# Fitting a nanobody to an acidic, alanine-rich helical surface

How do you grip a surface that mixes exposed carboxylates with small hydrophobic side chains? Burying an acid costs energy unless something replaces its water, and an alanine offers very little to hold. That is the problem posed by this mostly helical site on a plasmid stabilization system protein from Pseudomonadota.

Target sequence: MTRVRILEQAAEEAIEAAAWYECERPGLGAEFAQAIEAALDLLEEEIVPLTNLPGQAGREGAKRLVLSRFPYDIIVRQQPEELIVIAVAHHSRRPGYWRKRLRT

Starting nanobody: DVQLVESGGGLVQPGGSLRLSCAASGFTLSRYNTGWFRQAPGKEREFIGSILKWTGTAFYAVSEKGRFTISRDNSKNTLYLQMNSLRPEDTAVYYCAASSRVYNLGGETYWGQGTLVTVSS

The predicted pose of the binder on its target:
């Protein structure tokens, strides 16, 4: 297993998305939240491949995991002894809007 | 030596409030998906809600909207269930649980022994 933690900003993004889905259909927000939690469990267990991001973000250790059922990516920053979840990013957001989180 | 102990149950009048506590020992509660379930006599155990370990998001069964609040005090390693506007149909044994993985994906789940809540006029 690898150590995984989540930045407050990324947790807030997940919470906001779940709330939005719950308003669209009762129970859908719970499904989204469970999908996020399952993905992070798999990251901790090191059984999902992470995709390196291109360019400067990739050189700074940014990687992503695509959710299969929802239009979201989980963006992580690779560190020597941990993975840090820095964003739960909807596909419609500006690419790389989370880049400043790579340096904090 | 892993243990969950619920407390705070008792008799309460309809419309009243009650706060349940679940103290964990032998493990750090904040590293688990933690939540509350209840079982009324003759019924199957029912999910109330949980705090998810990664986001800290509290999620509730659709039927429990607005009356129950789950919280966690990491310094006391304790999970809470605040129940408001209680009704006779809330009468049940209340259980806390902690799971090392996302609900229903397998992994170790620890259960408390339960605390009885009786709502009666």
């Amino acid at each position: 297993m690898t150590r995984v933690r989540i930045l407050e900003q990324a947790a807030e993004e997940a919470i906001e998305a779940a709330a939005w889905y719950e308003c669209e259909r009762p129970g859908l927000g719970a499904e989204f939240a469970q999908a996020i939690e399952a993905a992070l469990d798999l990251l901790e267990e090191e059984i999902v491949p992470l995709t390196n991001l291109p360019g400067q973000a990739g050189r700074e250790g940014a990687k992503r995991l695509v959710l299969s059922r929802f239009p979201y990516d989980i963006i992580v920053r690779q560190q020597p002894e941990e993975l840090i979840v820095i964003a739960v990013a909807h596909h419609s957001r500006r690419p790389g809007y989370w880049r400043k989180r790579l340096r904090t | 030596d892993v243990q969950l102990v619920e407390s705070g149950g008792g008799l309460v009048q309809p419309g009243g409030s009650l706060r349940l506590s679940c103290a964990a020992s032998g493990f750090t509660l904040s590293r688990y998906n933690t939540g509350w379930f209840r079982q009324a006599p003759g019924k199957e155990r029912e999910f109330i809600g949980s705090i998810l370990k990664w986001t800290g998001t509290a999620f509730y069964a659709v039927s429990e909207k607005g009356r129950f609040t789950i919280s966690r005090d990491n310094s006391k390693n304790t999970l809470y269930l605040q129940m408001n506007s209680l009704r006779p149909e809330d009468t049940a044994v209340y259980y806390c649980a902690a799971s090392s993985r996302v609900y229903n994906l397998g992994g170790e789940t620890y259960w408390g022994q339960g605390t009885l809540v009786t709502v009666s006029s």

The structures here are computed, and every effect on binding comes from a prediction model's assessment of the interface, not from measurement. Numbering runs sequentially along each chain, with no antibody scheme.

At the start, the binder's CDR2 lies over target Glu37, while CDR3 reaches target Ala38, Asp41 and Glu45. Each variant is made from, and ranked against, the best so far, which I call the working design.

## 1. V102K

Binder Val102, in CDR3, rests against target Glu37 and Ala38 and makes a backbone hydrogen bond to Asp41. With lysine there, the design ranks lower. The model cannot place it reliably, but a long, charged chain probably suits this close approach to the helix poorly, even with acids nearby.

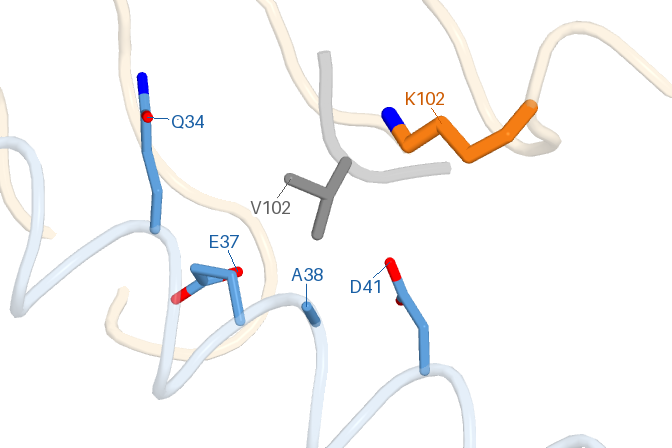
V102K overlaid on the earlier pose, with the old side chain gray, the new one orange, and target Gln34, Glu37, Ala38 and Asp41 blue. In every panel, a dashed line is a polar contact in that particular model; the discussion ignores those that don't recur across predictions.

## 2. T55H

In CDR2, binder Thr55 hydrogen-bonds to target Glu37 through both backbone and side chain. Predicted affinity falls with histidine. No dependable pose emerges, so it is only an inference that a rigid, polar ring fits badly between the target's helices.

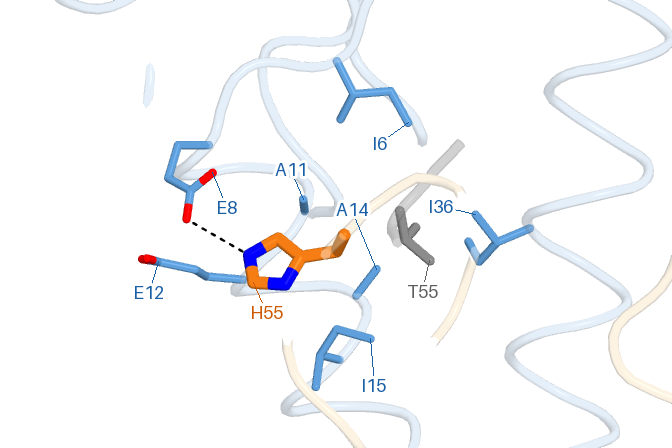
T55H near target Ala11, Ala14, Ile15 and Ile36.

## 3. W54R

Binder Trp54 covers target Val4, Glu37, Leu40 and Glu44, with hydrogen bonds to Asp41 and, through the backbone, Glu37. Arginine brings a predicted loss and an uncertain placement. It could pair with the acids, but presumably cannot replace the indole's broad nonpolar face.

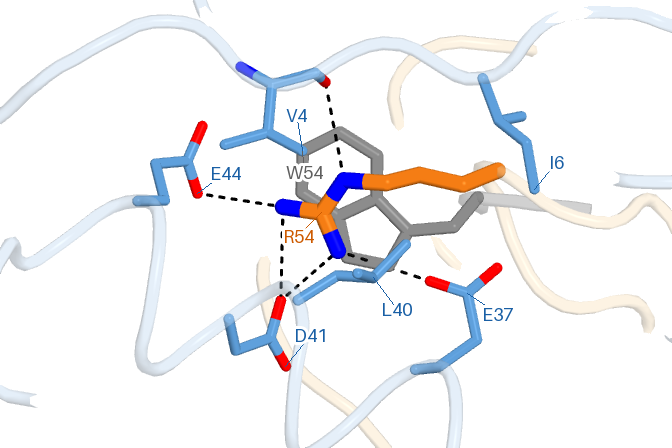
W54R among target Val4, Glu37, Leu40, Asp41 and Glu44.

## 4. N104S

Binder Asn104, in CDR3, has no consistent partner on the target. The serine version ranks higher and becomes the working design. Its new side chain only grazes target Gln34, so contacts hardly explain the result; a smaller residue may simply sit more easily in the loop.

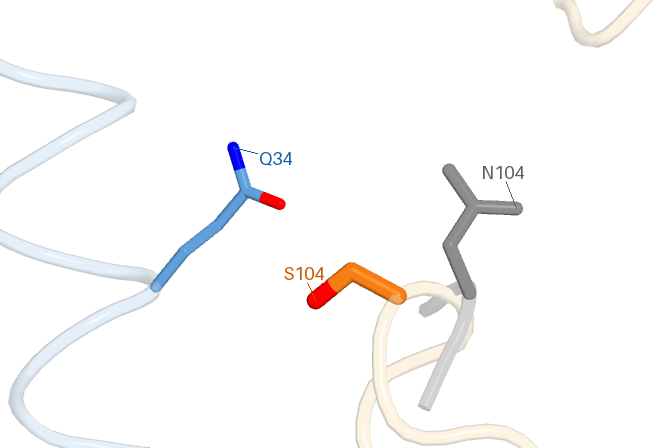
N104S beside target Gln34.

## 5. N33H, W54V and R101Y

These swaps span all three binder loops. Asn33 in CDR1 brushes target Glu37 and Asp41, binder Trp54 covers the patch around target Leu40, and binder Arg101 lies against target Asp41 while forming a salt bridge with Glu45. Predicted affinity falls sharply, and no pose is trustworthy. Losing both the indole and a positive charge is a plausible cause, though the swaps cannot be separated.

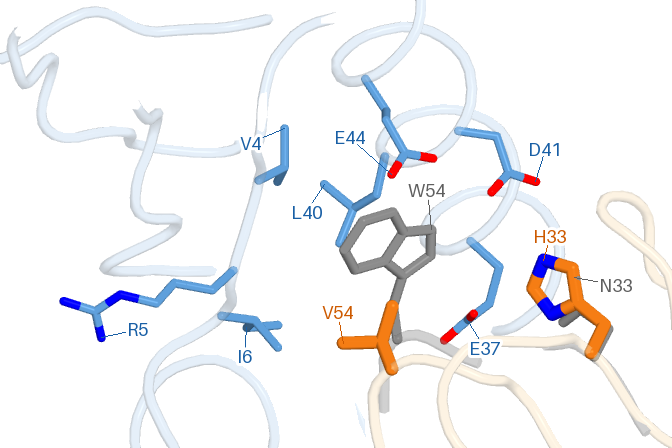
W54V and N33H overlaid on the earlier pose, with target Val4, Glu37, Leu40 and Asp41.

## 6. F59L

In the working design, binder Phe59 at the end of CDR2 leans on target Gln34. Leucine gives a large predicted gain and is carried forward.

It touches target Ala30 as well as Gln34. Elsewhere, binder Ser104 gains a hydrogen bond to that same glutamine, while binder Leu52 loses contact with target Ala33. A smaller, more adaptable hydrophobe likely lets both loops settle better against the helix.

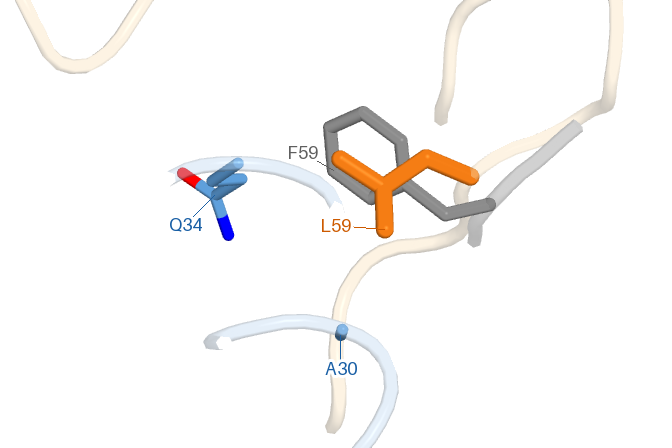
F59L with target Ala30 and Gln34.

## 7. R101K, V102N and L105K

Three CDR3 residues change: Arg101, which contacts target Asp41 and Glu45; Val102, on target Glu37, Ala38 and Asp41; and Leu105, on target Ala38 and Leu42. This design ranks lower.

Binder Lys101 keeps the salt bridge to target Glu45, but the new asparagine makes only glancing contacts and binder Lys105 has no steady partner. CDR2 contacts shift too, gaining target Ala14 and Ala33 while losing Ile15 and the Glu44 salt bridge. Stripping nonpolar cover from target Ala38 and Leu42 may contribute.

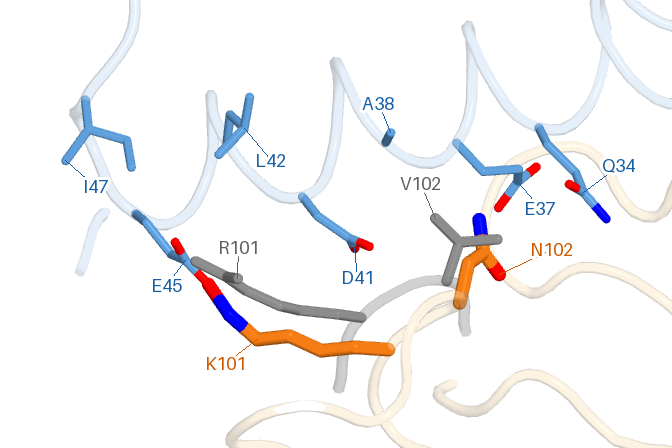
V102N and R101K along target Glu37, Ala38, Asp41 and Glu45.

## 8. K53D, T57N and V102L

Binder Lys53 forms salt bridges with target Asp41 and Glu44, binder Thr57 touches target Ile15, and binder Val102 sits on target Glu37 and Ala38. The predicted loss is large, with no settled binding geometry. An aspartate facing two acids is the obvious suspect, although either other swap could add to the cost.

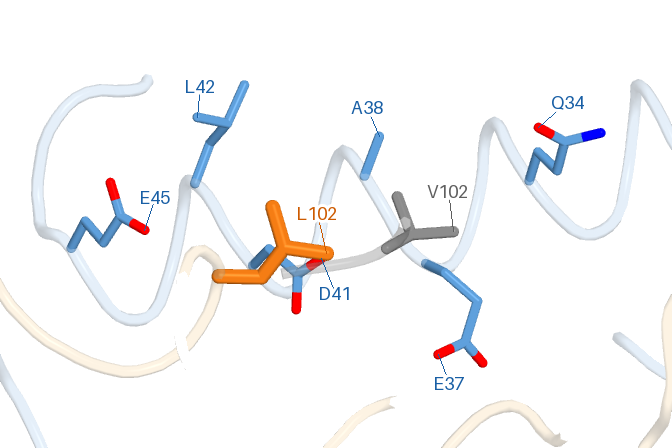
V102L overlaid on the earlier pose, near target Glu37, Ala38, Asp41 and Leu42.

## 9. L52G, W54R and R101N

Binder Leu52 rests on target Glu37, binder Trp54 reaches target Val4 and Leu40, and binder Arg101 pairs with target Glu45. Together, the swaps rank far lower and leave the complex poorly defined. Removing two packing side chains and a salt bridge at once probably leaves too little to hold it.

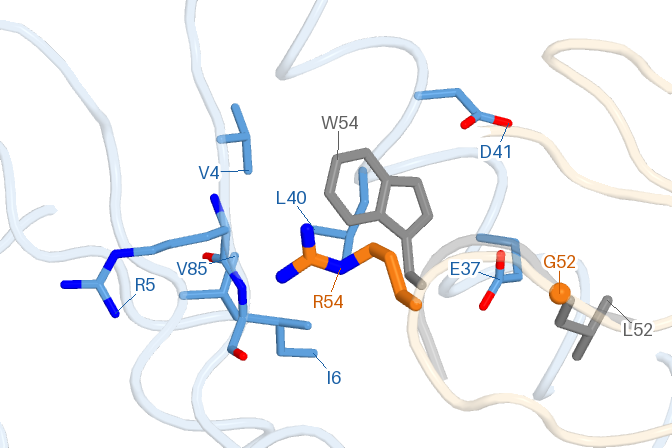
W54R and L52G overlaid on the earlier pose, with target Val4, Glu37, Leu40 and Asp41.

## 10. W54T

Here binder Trp54, spanning target Val4, Leu40 and the neighbouring acids, changes alone. Predicted affinity drops steeply, and the model finds no convincing placement. Threonine is presumably too short to span that patch. Taken with the arginine result, this suggests a need for a large, flat, mostly nonpolar side chain.

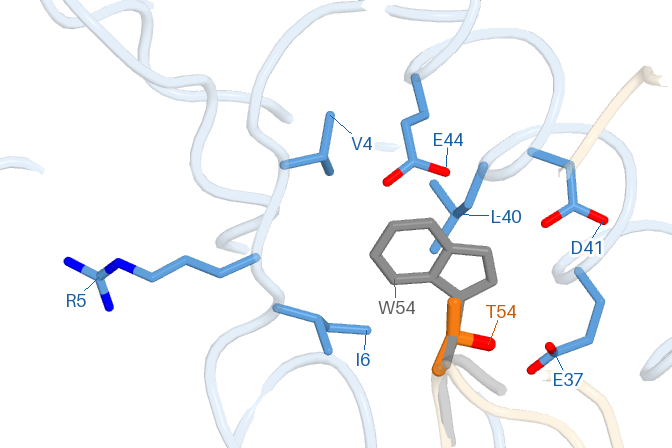
W54T overlaid on the earlier pose, facing target Val4, Glu37, Leu40 and Glu44.

## 11. K53H

Binder Lys53 bridges target Asp41 and Glu44 and has a backbone hydrogen bond to Glu37. The histidine design ranks far lower. Its contacts cannot be read reliably, but histidine is shorter and mostly uncharged at neutral pH, so it likely cannot satisfy the two carboxylates.

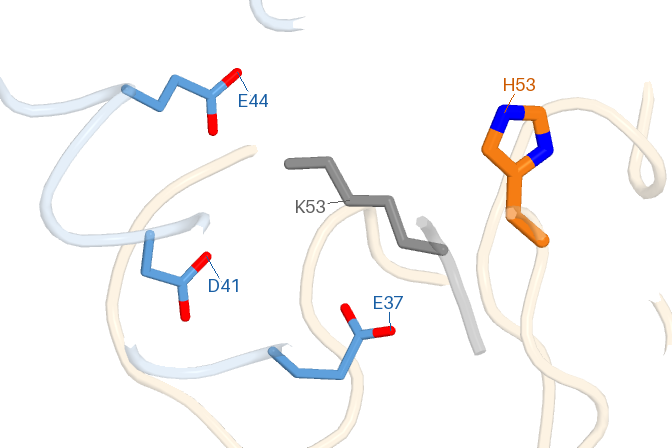
K53H with target Glu37, Asp41 and Glu44.

## 12. T55R

Binder Thr55 now touches target Ile15 as well as hydrogen-bonding to Glu37. Arginine produces a large predicted loss, with the pose left in doubt. Like histidine, it probably puts too much polar bulk into a largely nonpolar spot.

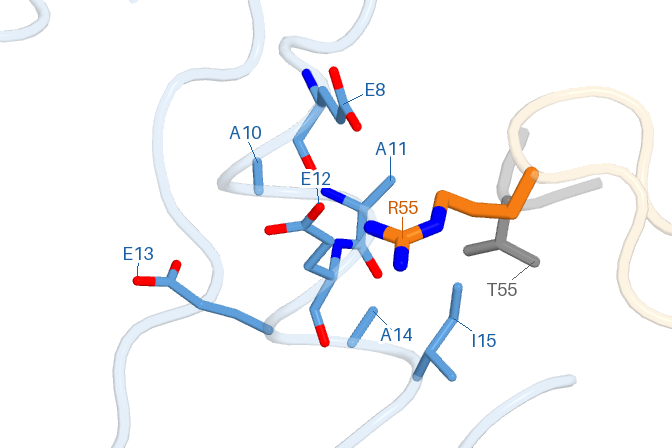
T55R overlaid on the earlier pose, near target Ala11, Glu12, Ala14 and Ile15.

## 13. R101N

Binder Arg101 lies along target Asp41 and pairs with Glu45. With asparagine as the only swap, predicted affinity falls a long way. There is no reliable structure to inspect, but a short, neutral amide would lack both the reach and the charge for that salt bridge.

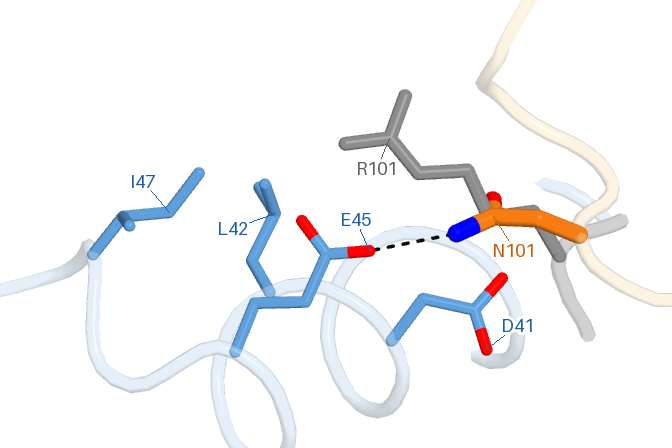
R101N near target Asp41, Leu42, Glu45 and Ile47.

## 14. L52G, T55L and S100P

Binder Leu52 rests on target Glu37, binder Thr55 contacts target Ile15 and Glu37, and Ser100 in CDR3 skims target Asp41. The ranking is essentially unchanged, so the working design stays.

Binder Leu55 nestles against target Ala11, Ala14, Ala33, Ile36 and Glu37, keeping the backbone hydrogen bond. The glycine and proline scarcely meet the target. Better packing at one position may be offsetting poorer packing at another.

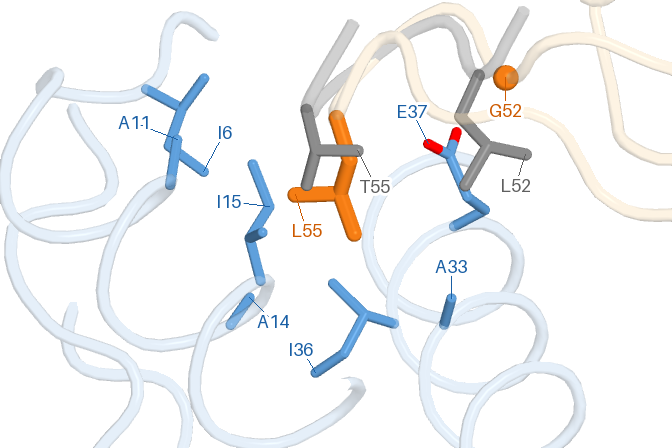
T55L and L52G with target Ala11, Ala14, Ala33, Ile36 and Glu37.

## 15. T55L, T57L and A58T

All three swaps lie in CDR2. Binder Thr55 and Thr57 both touch target Ile15, the former also bonding to Glu37, while binder Ala58 has no regular contact. Predicted affinity rises, and all three enter the working design.

Binder Leu55 fills the space among target Ala11, Ala14, Ala33 and Ile36, and binder Leu57 stays on target Ile15. Binder Thr58 finds no partner, and binder Ser104 loses its hydrogen bond to target Gln34. Added hydrophobic burial plausibly outweighs the lost polar contacts, but no single swap can take the credit.

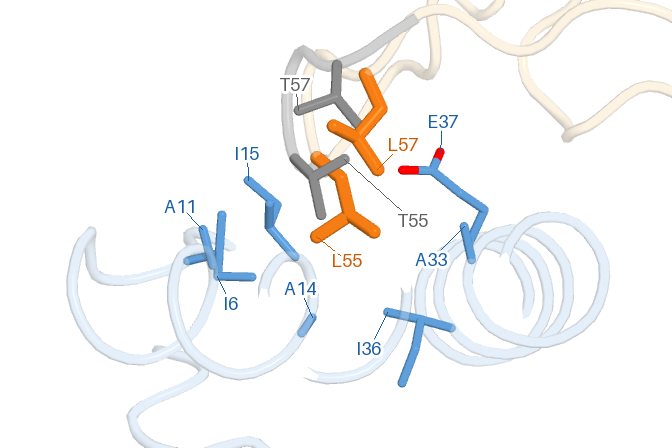
T55L and T57L among target Ala11, Ala14, Ile15, Ala33 and Ile36.

## 16. L52G

Binder Leu52 currently lies across target Ala33 and Glu37. Glycine alone ranks lower. It makes only faint contact with that glutamate, and binder Arg101 comes off target Asp41, although binder Ser104 regains its bond to target Gln34. The leucine seems to supply useful packing, which fits the idea of offsetting effects in design 14.

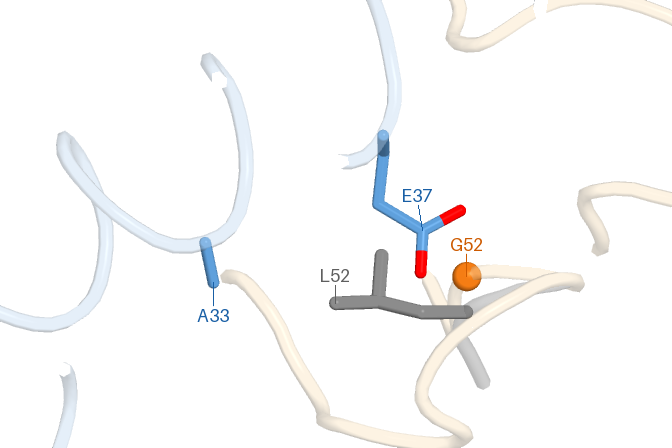
L52G opposite target Ala33 and Glu37.

## 17. N33I

Binder Asn33, in CDR1, has no persistent target contact in the working design. Isoleucine causes a large predicted loss. It has no steady contact either, so the interface offers no explanation. Perhaps the asparagine supports the shape of neighbouring loops.

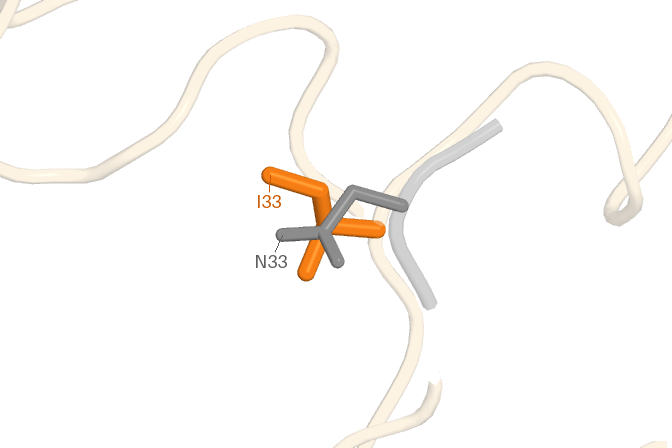
N33I, with no target residue close enough to draw.

## 18. L57M

Binder Leu57 sits against target Ile15. Methionine leaves predicted affinity about level, and leucine is retained. The new side chain meets target Ala18 and Ala33 instead, apparently trading one nonpolar patch for another of similar value.

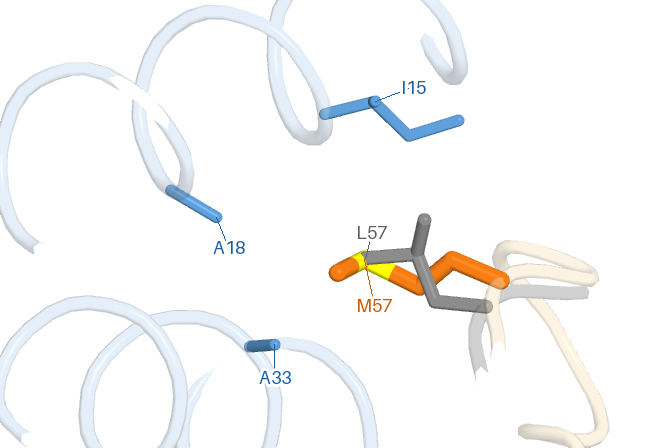
L57M with target Ile15, Ala18 and Ala33.

## 19. L52I, S100D and S104R

Binder Leu52 covers target Ala33 and Glu37, while binder Ser100 and Ser104 lightly touch target Asp41 and Gln34, respectively. The combination ranks far lower.

The isoleucine keeps only target Glu37, the aspartate grazes Asp41, and the arginine has no lasting partner. Binder Val102 also loses target Ala38, and binder Leu105 loses target Leu42. Charge repulsion or added bulk may displace CDR3, but these swaps are not tested separately.

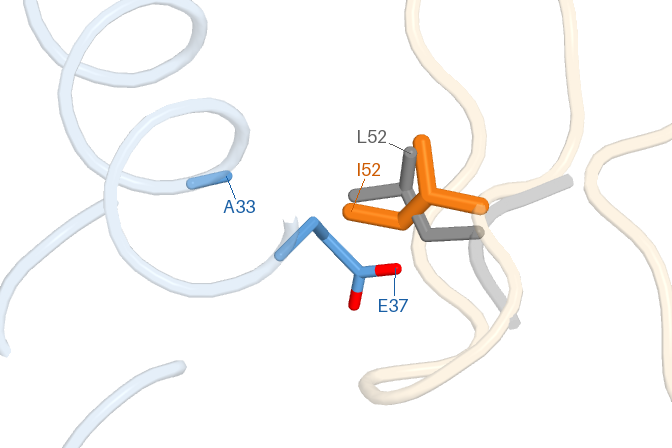
L52I beside target Ala33 and Glu37.

## What this target wants from a binder

Design 15 is the best overall, carrying T55L, T57L, A58T, F59L and N104S. It ranks far higher than the start, and its interface is predicted with confidence.

Final nanobody: DVQLVESGGGLVQPGGSLRLSCAASGFTLSRYNTGWFRQAPGKEREFIGSILKWLGLTLYAVSEKGRFTISRDNSKNTLYLQMNSLRPEDTAVYYCAASSRVYSLGGETYWGQGTLVTVSS

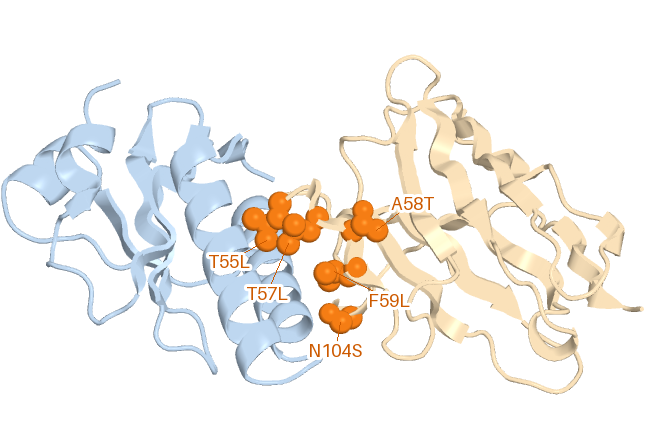
The whole final complex, with the target pale blue, the binder pale orange, and side chains that differ from the start as orange spheres.

The predictions favor long, positive side chains at particular positions: binder Lys53 against target Asp41 and Glu44, and binder Arg101 against target Glu45. Alongside them, binder Trp54 supplies an aromatic face for target Val4 and Leu40 and a hydrogen bond for Asp41.

Around that core, they favor aliphatic packing. Leucines at binder positions 52, 55, 57 and 59 cover the alanine-rich helices, with methionine about as good at 57. Binder Val102 and Leu105 cover the area around target Ala38 and Leu42, and serine is preferred to asparagine at binder position 104.

The predictions argue against shrinking binder positions 52 or 54, removing the charge at 53 or 101, and placing bulky polar residues at 55 or 102, however acidic the target looks overall. They also favor keeping binder Asn33, even though it makes almost no direct contact.